Side-chain swaps in a minibinder against a pre-mRNA splicing factor

Target, a pre-mRNA splicing factor or one domain of it: MSRHHPDLVMCRKQSGIAIGRLCDKCDGKCPVCDSYVRPTTLVRICDECSFGNYQNKCVVCGGEGISDAFYCFECTRLEKDRDGCPKIINLGSSRTDLFYQKKTNRTF

Starting design, a minibinder of 82 residues: SSARRARLRRILIALMEYVRDGSPGLSKEEKRLILRRLRKRRRLLKEIKNGEIEDEEEQEDIMAYTEVVIMKIIRFIRARNQ

Computed backbone of the complex, before any changes:
């Protein structure tokens, strides 16, 4: 089950060669379900999400990217890595940004 | 395995000490980011040791990713010092 707020929307465009990034708070977590990952299946994002001002931004929360994103084992087994670009695309909405800026179900 | 976890914890501690005290080529912000990342990995290994993370597959995921983080940071530091 995804741990992200239900109002968040993923891009789902066809992935290119660019690798999704994560910020320090999201590091080591699957961008689809927020489970811990092993380094097996890299997250690929579409070209649009890798370009310009979105370059090196966390695919989950939009913060500064510090690491490569991976799918967790379960998401890889369920072939969710084939569902297209998982970058959250409505982070720029002030309503959605406010929801996401509040703590999620993750422990810090 | 507990031997693997203990080895990784020792490596993390040594690397954190080096970054904090012995890495002249890193900016203040780079040190802060690296140390924060390493502390998170150490905390997760402690949670495994304390039995707070019981699932064997989850433990393996955490340890395997910790190895990747360690190697990536070592390579970054080496590249900076050349």

The site lies almost entirely on the target's loops. One stretch, Asp24 to Gly28, offers two carboxylates and exposed backbone. A second, Ser35 to Pro39, presents the ring of Tyr36, the nonpolar Val37 and Pro39, and the positively charged Arg38. A third contributes Ile66, Ser67, Asp68 and Phe70, with Phe73 on an adjoining helix.

The binder meets this surface with two helices. Helix 2 points Arg36, Arg37 and Lys40 at the acidic stretch and rests Leu44 on target Tyr36, while helix 3 runs mainly along the second stretch. All structures and effects on binding described here come from computation, and none has been measured. Each variant is made from the running best, initially the starting design, and is compared with it.

Variant 1. K40Q replaces binder Lys40 on helix 2, which donates a hydrogen bond to the backbone of target Asp27. The modelled interface deteriorates, and the swap is dropped. The variant has no reliable placement on the target, so its contacts cannot be read. Glutamine can also donate hydrogen bonds, but it is shorter and neutral, and probably serves an acidic loop less well than lysine's ammonium group.

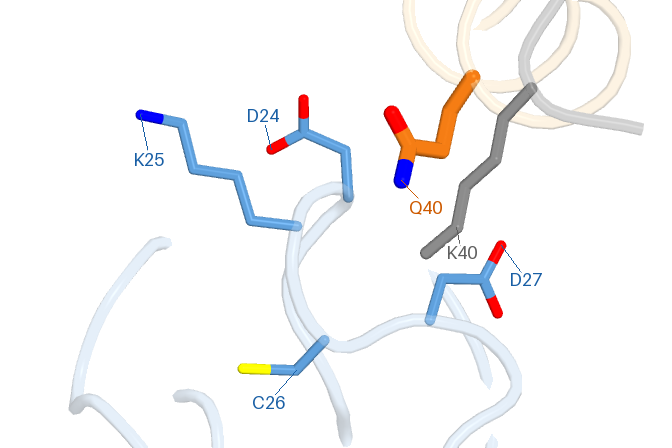
K40Q beside target Asp24 to Asp27, with the old side chain in gray, the new one in orange and the target's residues in blue. In every panel, a dashed line is a polar contact in that particular model; some don't hold up in repeat predictions, and the text doesn't count them.

Variant 2. Y65R changes binder Tyr65 on helix 3, which hydrogen-bonds to target Asp27 and lies against both Asp27 and Gly28. The swap is predicted to impair binding, so tyrosine stays. How this variant would sit is uncertain. Arginine could in principle pair with the aspartate, but a flexible, charged chain may be a poor substitute for a rigid ring lying over a glycine.

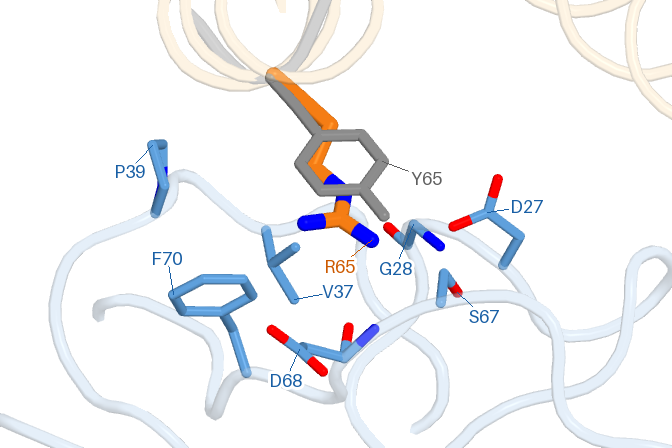
Y65R laid onto the earlier design's pose, near target Asp27, Gly28, Val37 and Phe70.

Variant 3. I62L alters binder Ile62, a helix 3 residue in contact with target Tyr36. The variant is inferior by the score and is set aside. No dependable bound arrangement emerges. The two side chains match in size and are similarly hydrophobic, which suggests that the position of the branch matters beside this ring.

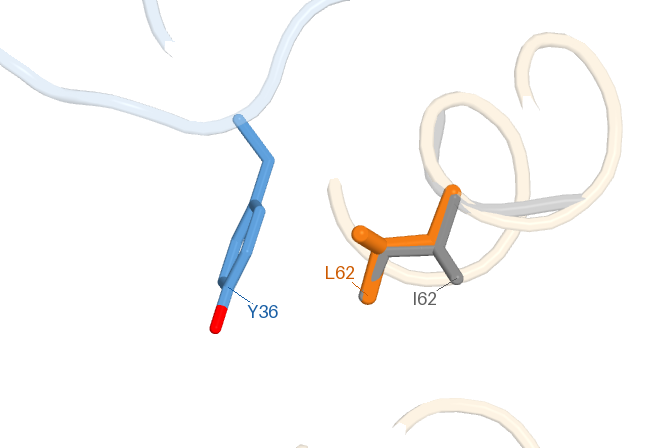
I62L overlaid on the earlier pose, next to target Tyr36.

Variant 4. K72L puts leucine in place of binder Lys72 on helix 3, which only grazes target Asp68. Predicted binding is impaired, and the starting design remains the running best. The variant's position is unresolved, and so marginal an original contact hardly explains the loss. Attraction between opposite charges, which does not require close packing, is one possibility.

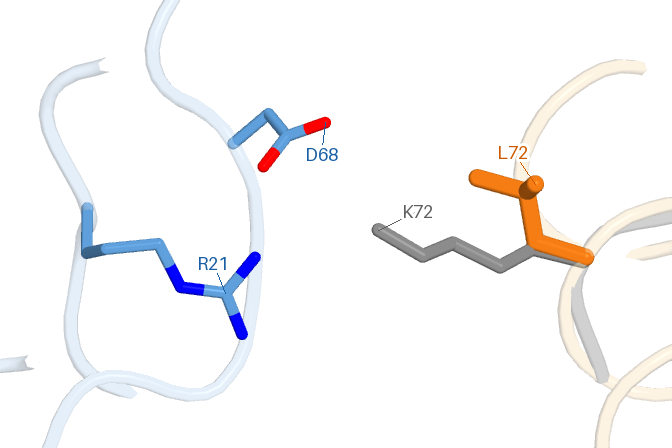
K72L on the earlier pose, with target Arg21 and Asp68.

Variant 5. D61Q acts on binder Asp61 in helix 3, which sits against target Tyr36, Val37 and Arg38 and forms a salt bridge with the arginine. The modelled interface deteriorates, and the swap is not kept. There is no trustworthy geometry to inspect. Glutamine both removes the charge and adds a methylene group, and this variant alone cannot separate the two effects.

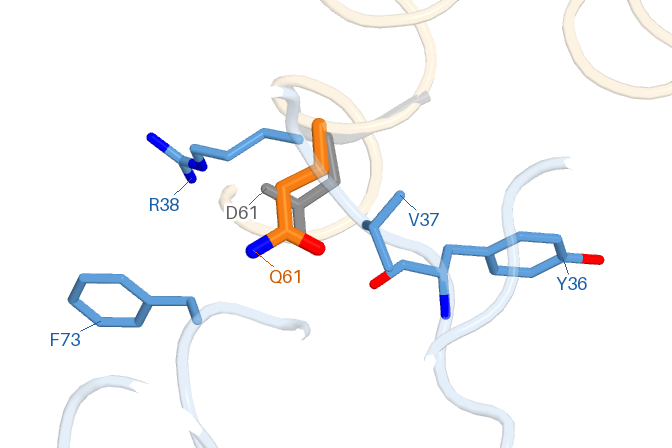
D61Q superimposed on the earlier pose, among target Tyr36, Val37, Arg38 and Phe73.

Variant 6. E58Q converts binder Glu58, which leans on target Tyr36 from helix 3, to its amide. The modelled interface improves, and this variant becomes the running best. Gln58 touches the same tyrosine, so the contact itself does not account for the gain. A neutral group of the same shape may be easier to shield from water beside an aromatic ring.

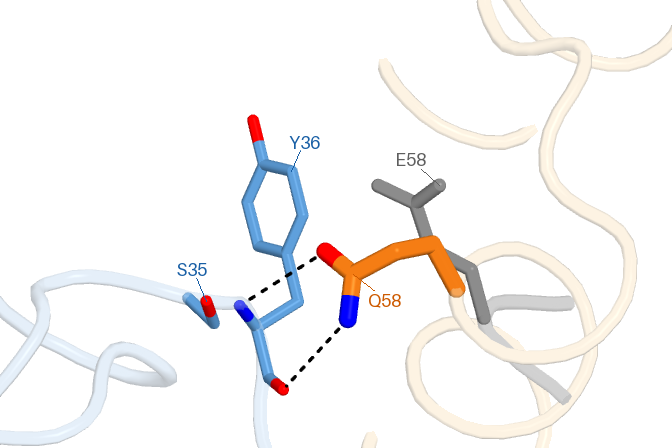
E58Q with target Ser35 and Tyr36.

Variant 7. R36E reverses the charge of binder Arg36 on helix 2, the salt-bridge partner of target Asp24. By the score the variant is far inferior, so arginine is retained. The binder no longer settles convincingly on the site. The likely cause is that an attractive pair gives way to two carboxylates that repel, at a loop that also carries target Asp27.

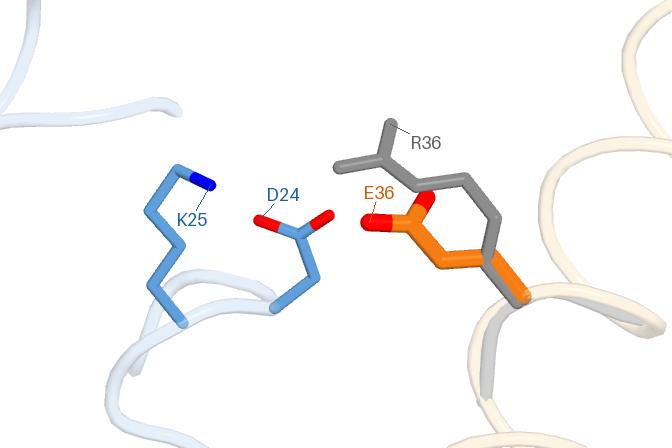
R36E laid onto the earlier pose, beside target Asp24 and Lys25.

Variant 8. Q58L exchanges binder Gln58, in contact with target Tyr36, for a hydrophobic residue. The swap is predicted to impair binding severely and is discarded. The complex is too uncertain to yield contacts. Leucine often suits an aromatic neighbour, but this position may need a slender, unbranched chain with a polar tip.

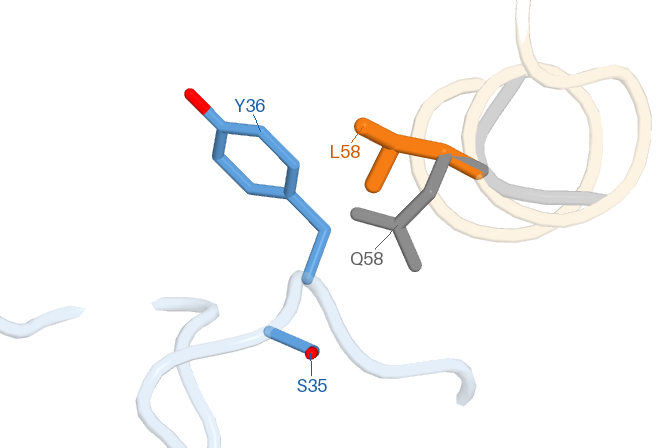
Q58L on the earlier pose, near target Ser35 and Tyr36.

Variant 9. E60L replaces binder Glu60 on helix 3, which lies against target Arg38. The modelled interface is about as good as before, and the running best keeps its glutamate. Leu60 only brushes the arginine, while binder Glu57 gains a salt bridge to it. The neighbouring acid may make up for the lost contact.

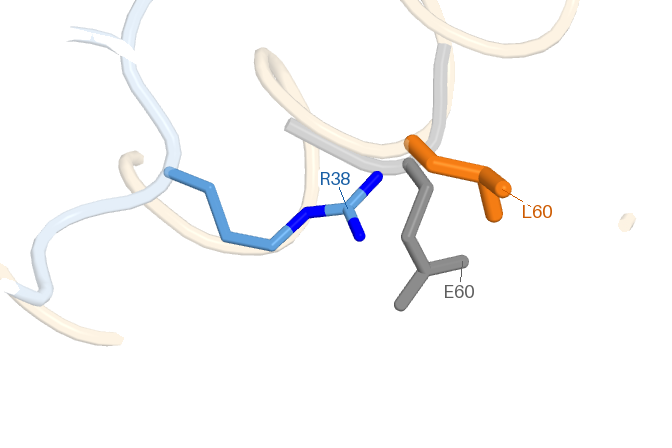
E60L beside target Arg38.

Variant 10. Y65E places an acid at binder Tyr65, which in the running best hydrogen-bonds to target Asp27 and contacts Asp27, Gly28, Val37 and Phe70. The modelled interface deteriorates sharply, and the swap is dropped. No reliable placement results. Glutamate probably costs twice, by giving up the ring's broad packing surface and by bringing negative charge close to target Asp27.

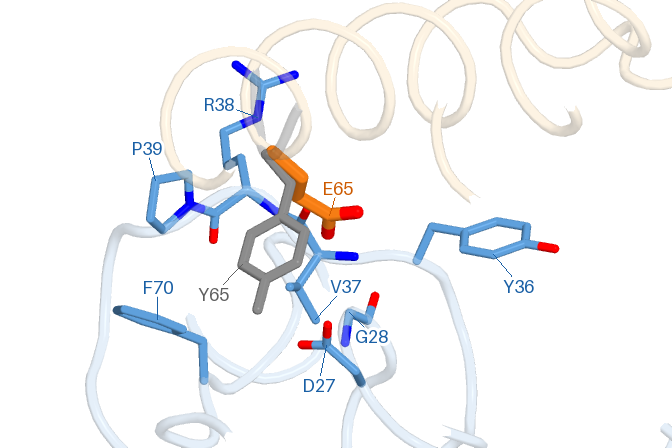
Y65E overlaid on the earlier pose, with target Asp27, Gly28, Val37 and Phe70.

Variant 11. Y65N puts a small, neutral amide at the same binder tyrosine, between target Asp27 and the nonpolar Val37 and Phe70. This variant is far inferior by the score, and Tyr65 stays. Its contacts cannot be assigned with confidence. Since positive, negative and neutral replacements all lose ground, the missing aromatic ring is a likelier common cause than charge.

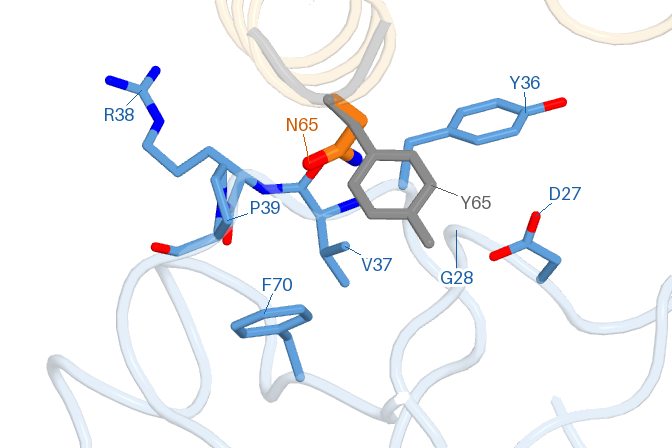
Y65N on the earlier pose, among target Asp27, Gly28, Val37 and Phe70.

Variant 12. Q58I introduces a beta-branched side chain at binder Gln58, next to target Tyr36. Predicted binding is greatly impaired, so glutamine is carried forward. The bound geometry is left in doubt. Isoleucine and leucine branch at different atoms yet fare alike, which supports a need for glutamine's reach or its polar end.

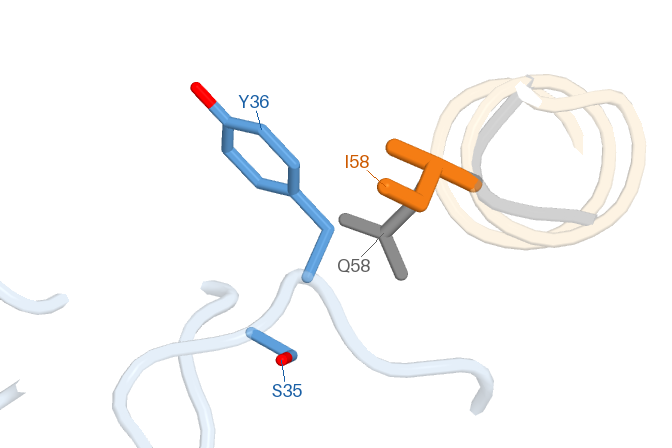
Q58I superimposed on the earlier pose, with target Ser35 and Tyr36.

Variant 13. D61W sets an indole at binder Asp61, which touches target Tyr36, Val37 and Arg38 and pairs with the arginine's charge. The modelled interface deteriorates badly, and the running best is unchanged. The variant finds no well-defined position. Taken with D61Q, this suggests that there is little room for a longer side chain against this loop.

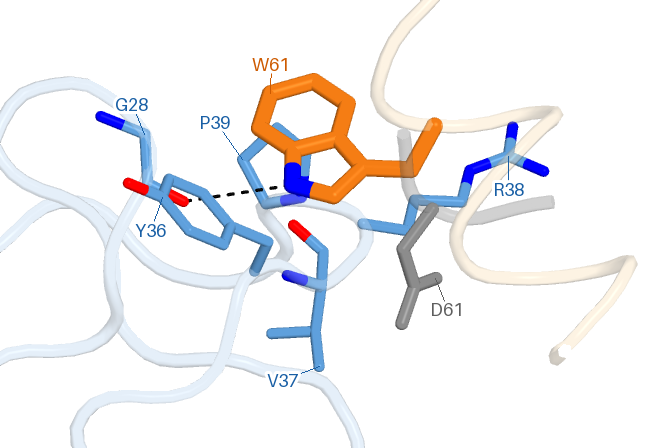
D61W near target Gly28 and Tyr36 to Pro39.

Variant 14. I62F gives binder position 62 an aromatic ring where isoleucine meets target Tyr36. The variant is far inferior by the score and is not kept. Without a credible complex, there is no evidence of ring stacking. As leucine also loses here, isoleucine's particular shape probably matters, either against the tyrosine or in the packing of the binder's own helices.

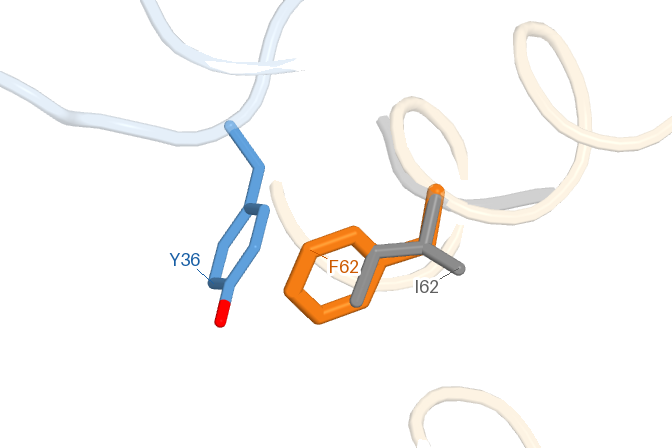
I62F next to target Tyr36.

Variant 15. K40R changes the cationic group of binder Lys40, which in the running best hydrogen-bonds to the backbone of target Asp24, Lys25 and Asp27. The swap is predicted to impair binding, and lysine remains. Where the arginine would lie is uncertain. Positive charge alone appears insufficient: a compact ammonium group may fit among these backbone carbonyls better than either a broad guanidinium or glutamine's neutral amide.

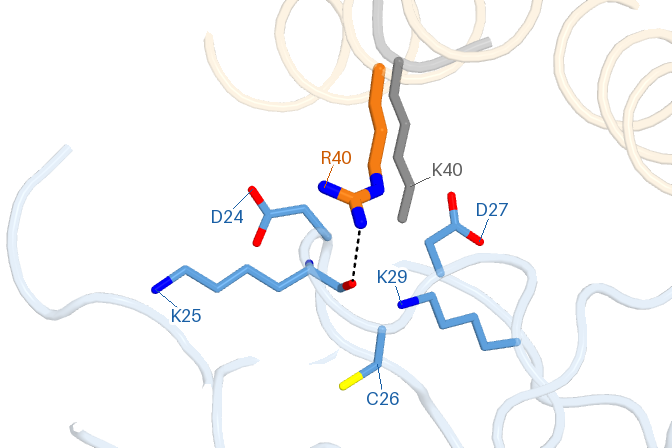
K40R with target Asp24 to Asp27 and Lys29.

Variant 16. D61N turns binder Asp61 into its amide, at the position that contacts target Tyr36, Val37 and Arg38 and makes a salt bridge to the last. The modelled interface improves greatly, and the variant becomes the running best, now carrying E58Q and D61N. Asn61 keeps the packing, trades the salt bridge for a hydrogen bond to Arg38, and adds another to the backbone of Tyr36. Elsewhere, binder Ala64 comes against target Arg38, and binder Lys72 loses a salt bridge it had been making with target Asp68. Unlike aspartate, asparagine can donate to a backbone carbonyl, which plausibly explains the gain. Glutamine and tryptophan also have donors, so short length seems necessary too.

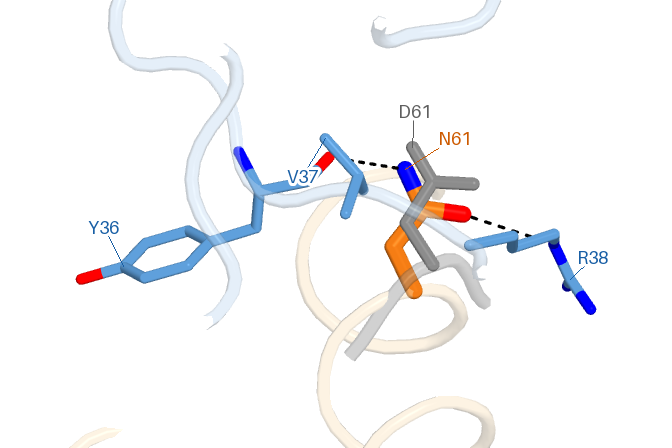
D61N among target Tyr36, Val37 and Arg38.

Variant 17. L33M lengthens binder Leu33, a helix 2 residue with no consistent target contact. Predicted binding is essentially unchanged, and the swap is not carried forward. Met33 does reach target Ile66. The added contact may be too peripheral to matter, or may be offset by the cost of ordering a flexible side chain.

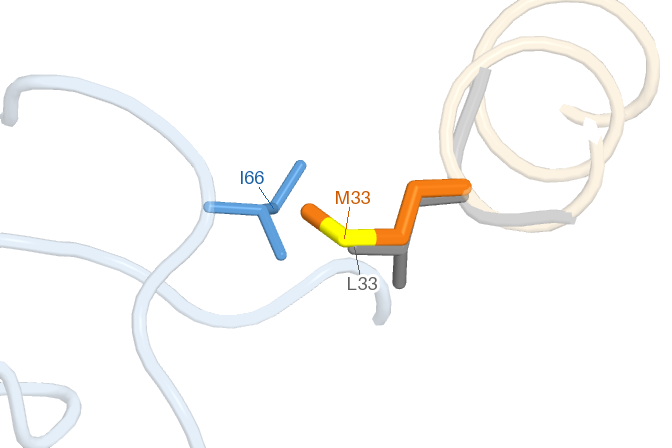
L33M beside target Ile66.

Variant 18. V68Y places tyrosine at binder Val68 on helix 3, which rests on target Pro39. The variant is superior by the score and becomes the running best. Tyr68 keeps the proline contact and also reaches target Phe70. Aromatic rings pack well against both proline and phenylalanine, so fuller coverage of this nonpolar patch is the likely benefit.

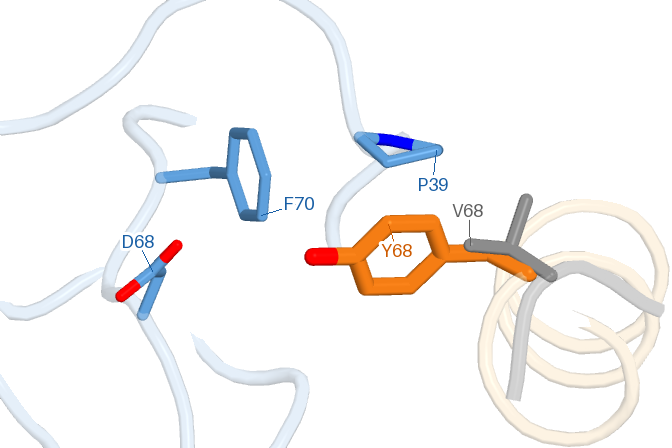
V68Y with target Pro39, Asp68 and Phe70.

The best design of the series is variant 18, which carries E58Q, D61N and V68Y, all on helix 3. It is far superior to the starting design by the score, and its interface is predicted with confidence.

Final design: SSARRARLRRILIALMEYVRDGSPGLSKEEKRLILRRLRKRRRLLKEIKNGEIEDEEQQENIMAYTEYVIMKIIRFIRARNQ

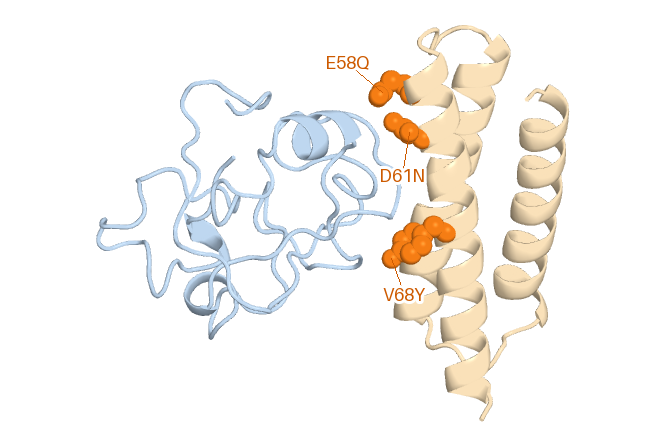
The whole final complex, with the target in pale blue, the binder in pale orange and the side chains that differ from the start as orange spheres.

At the target's acidic loop, the predictions favor positive side chains on binder helix 2. Arg36 pairs with target Asp24, and Lys40 bonds to the loop's backbone, where it is preferred over both glutamine and arginine. Binder Arg37 pairs with target Asp27 and binder Leu44 touches target Tyr36, although no variant tests either position.

Around target Tyr36, they favor neutral amides and closely fitted shapes: glutamine at binder position 58, asparagine at 61 and isoleucine at 62. In the final model both amides hydrogen-bond to that tyrosine's backbone. Further along helix 3 they favor aromatic rings, with binder Tyr65 spanning from target Asp27 and Gly28 to Val37, Pro39 and Phe70, and binder Tyr68 covering the last two.

The predictions argue against an acid at binder position 36, branched hydrophobic residues at 58, longer side chains at 61, leucine or phenylalanine at 62, loss of the ring at 65 and leucine at 72. Methionine at 33 and leucine at 60 are tolerated but bring no predicted gain.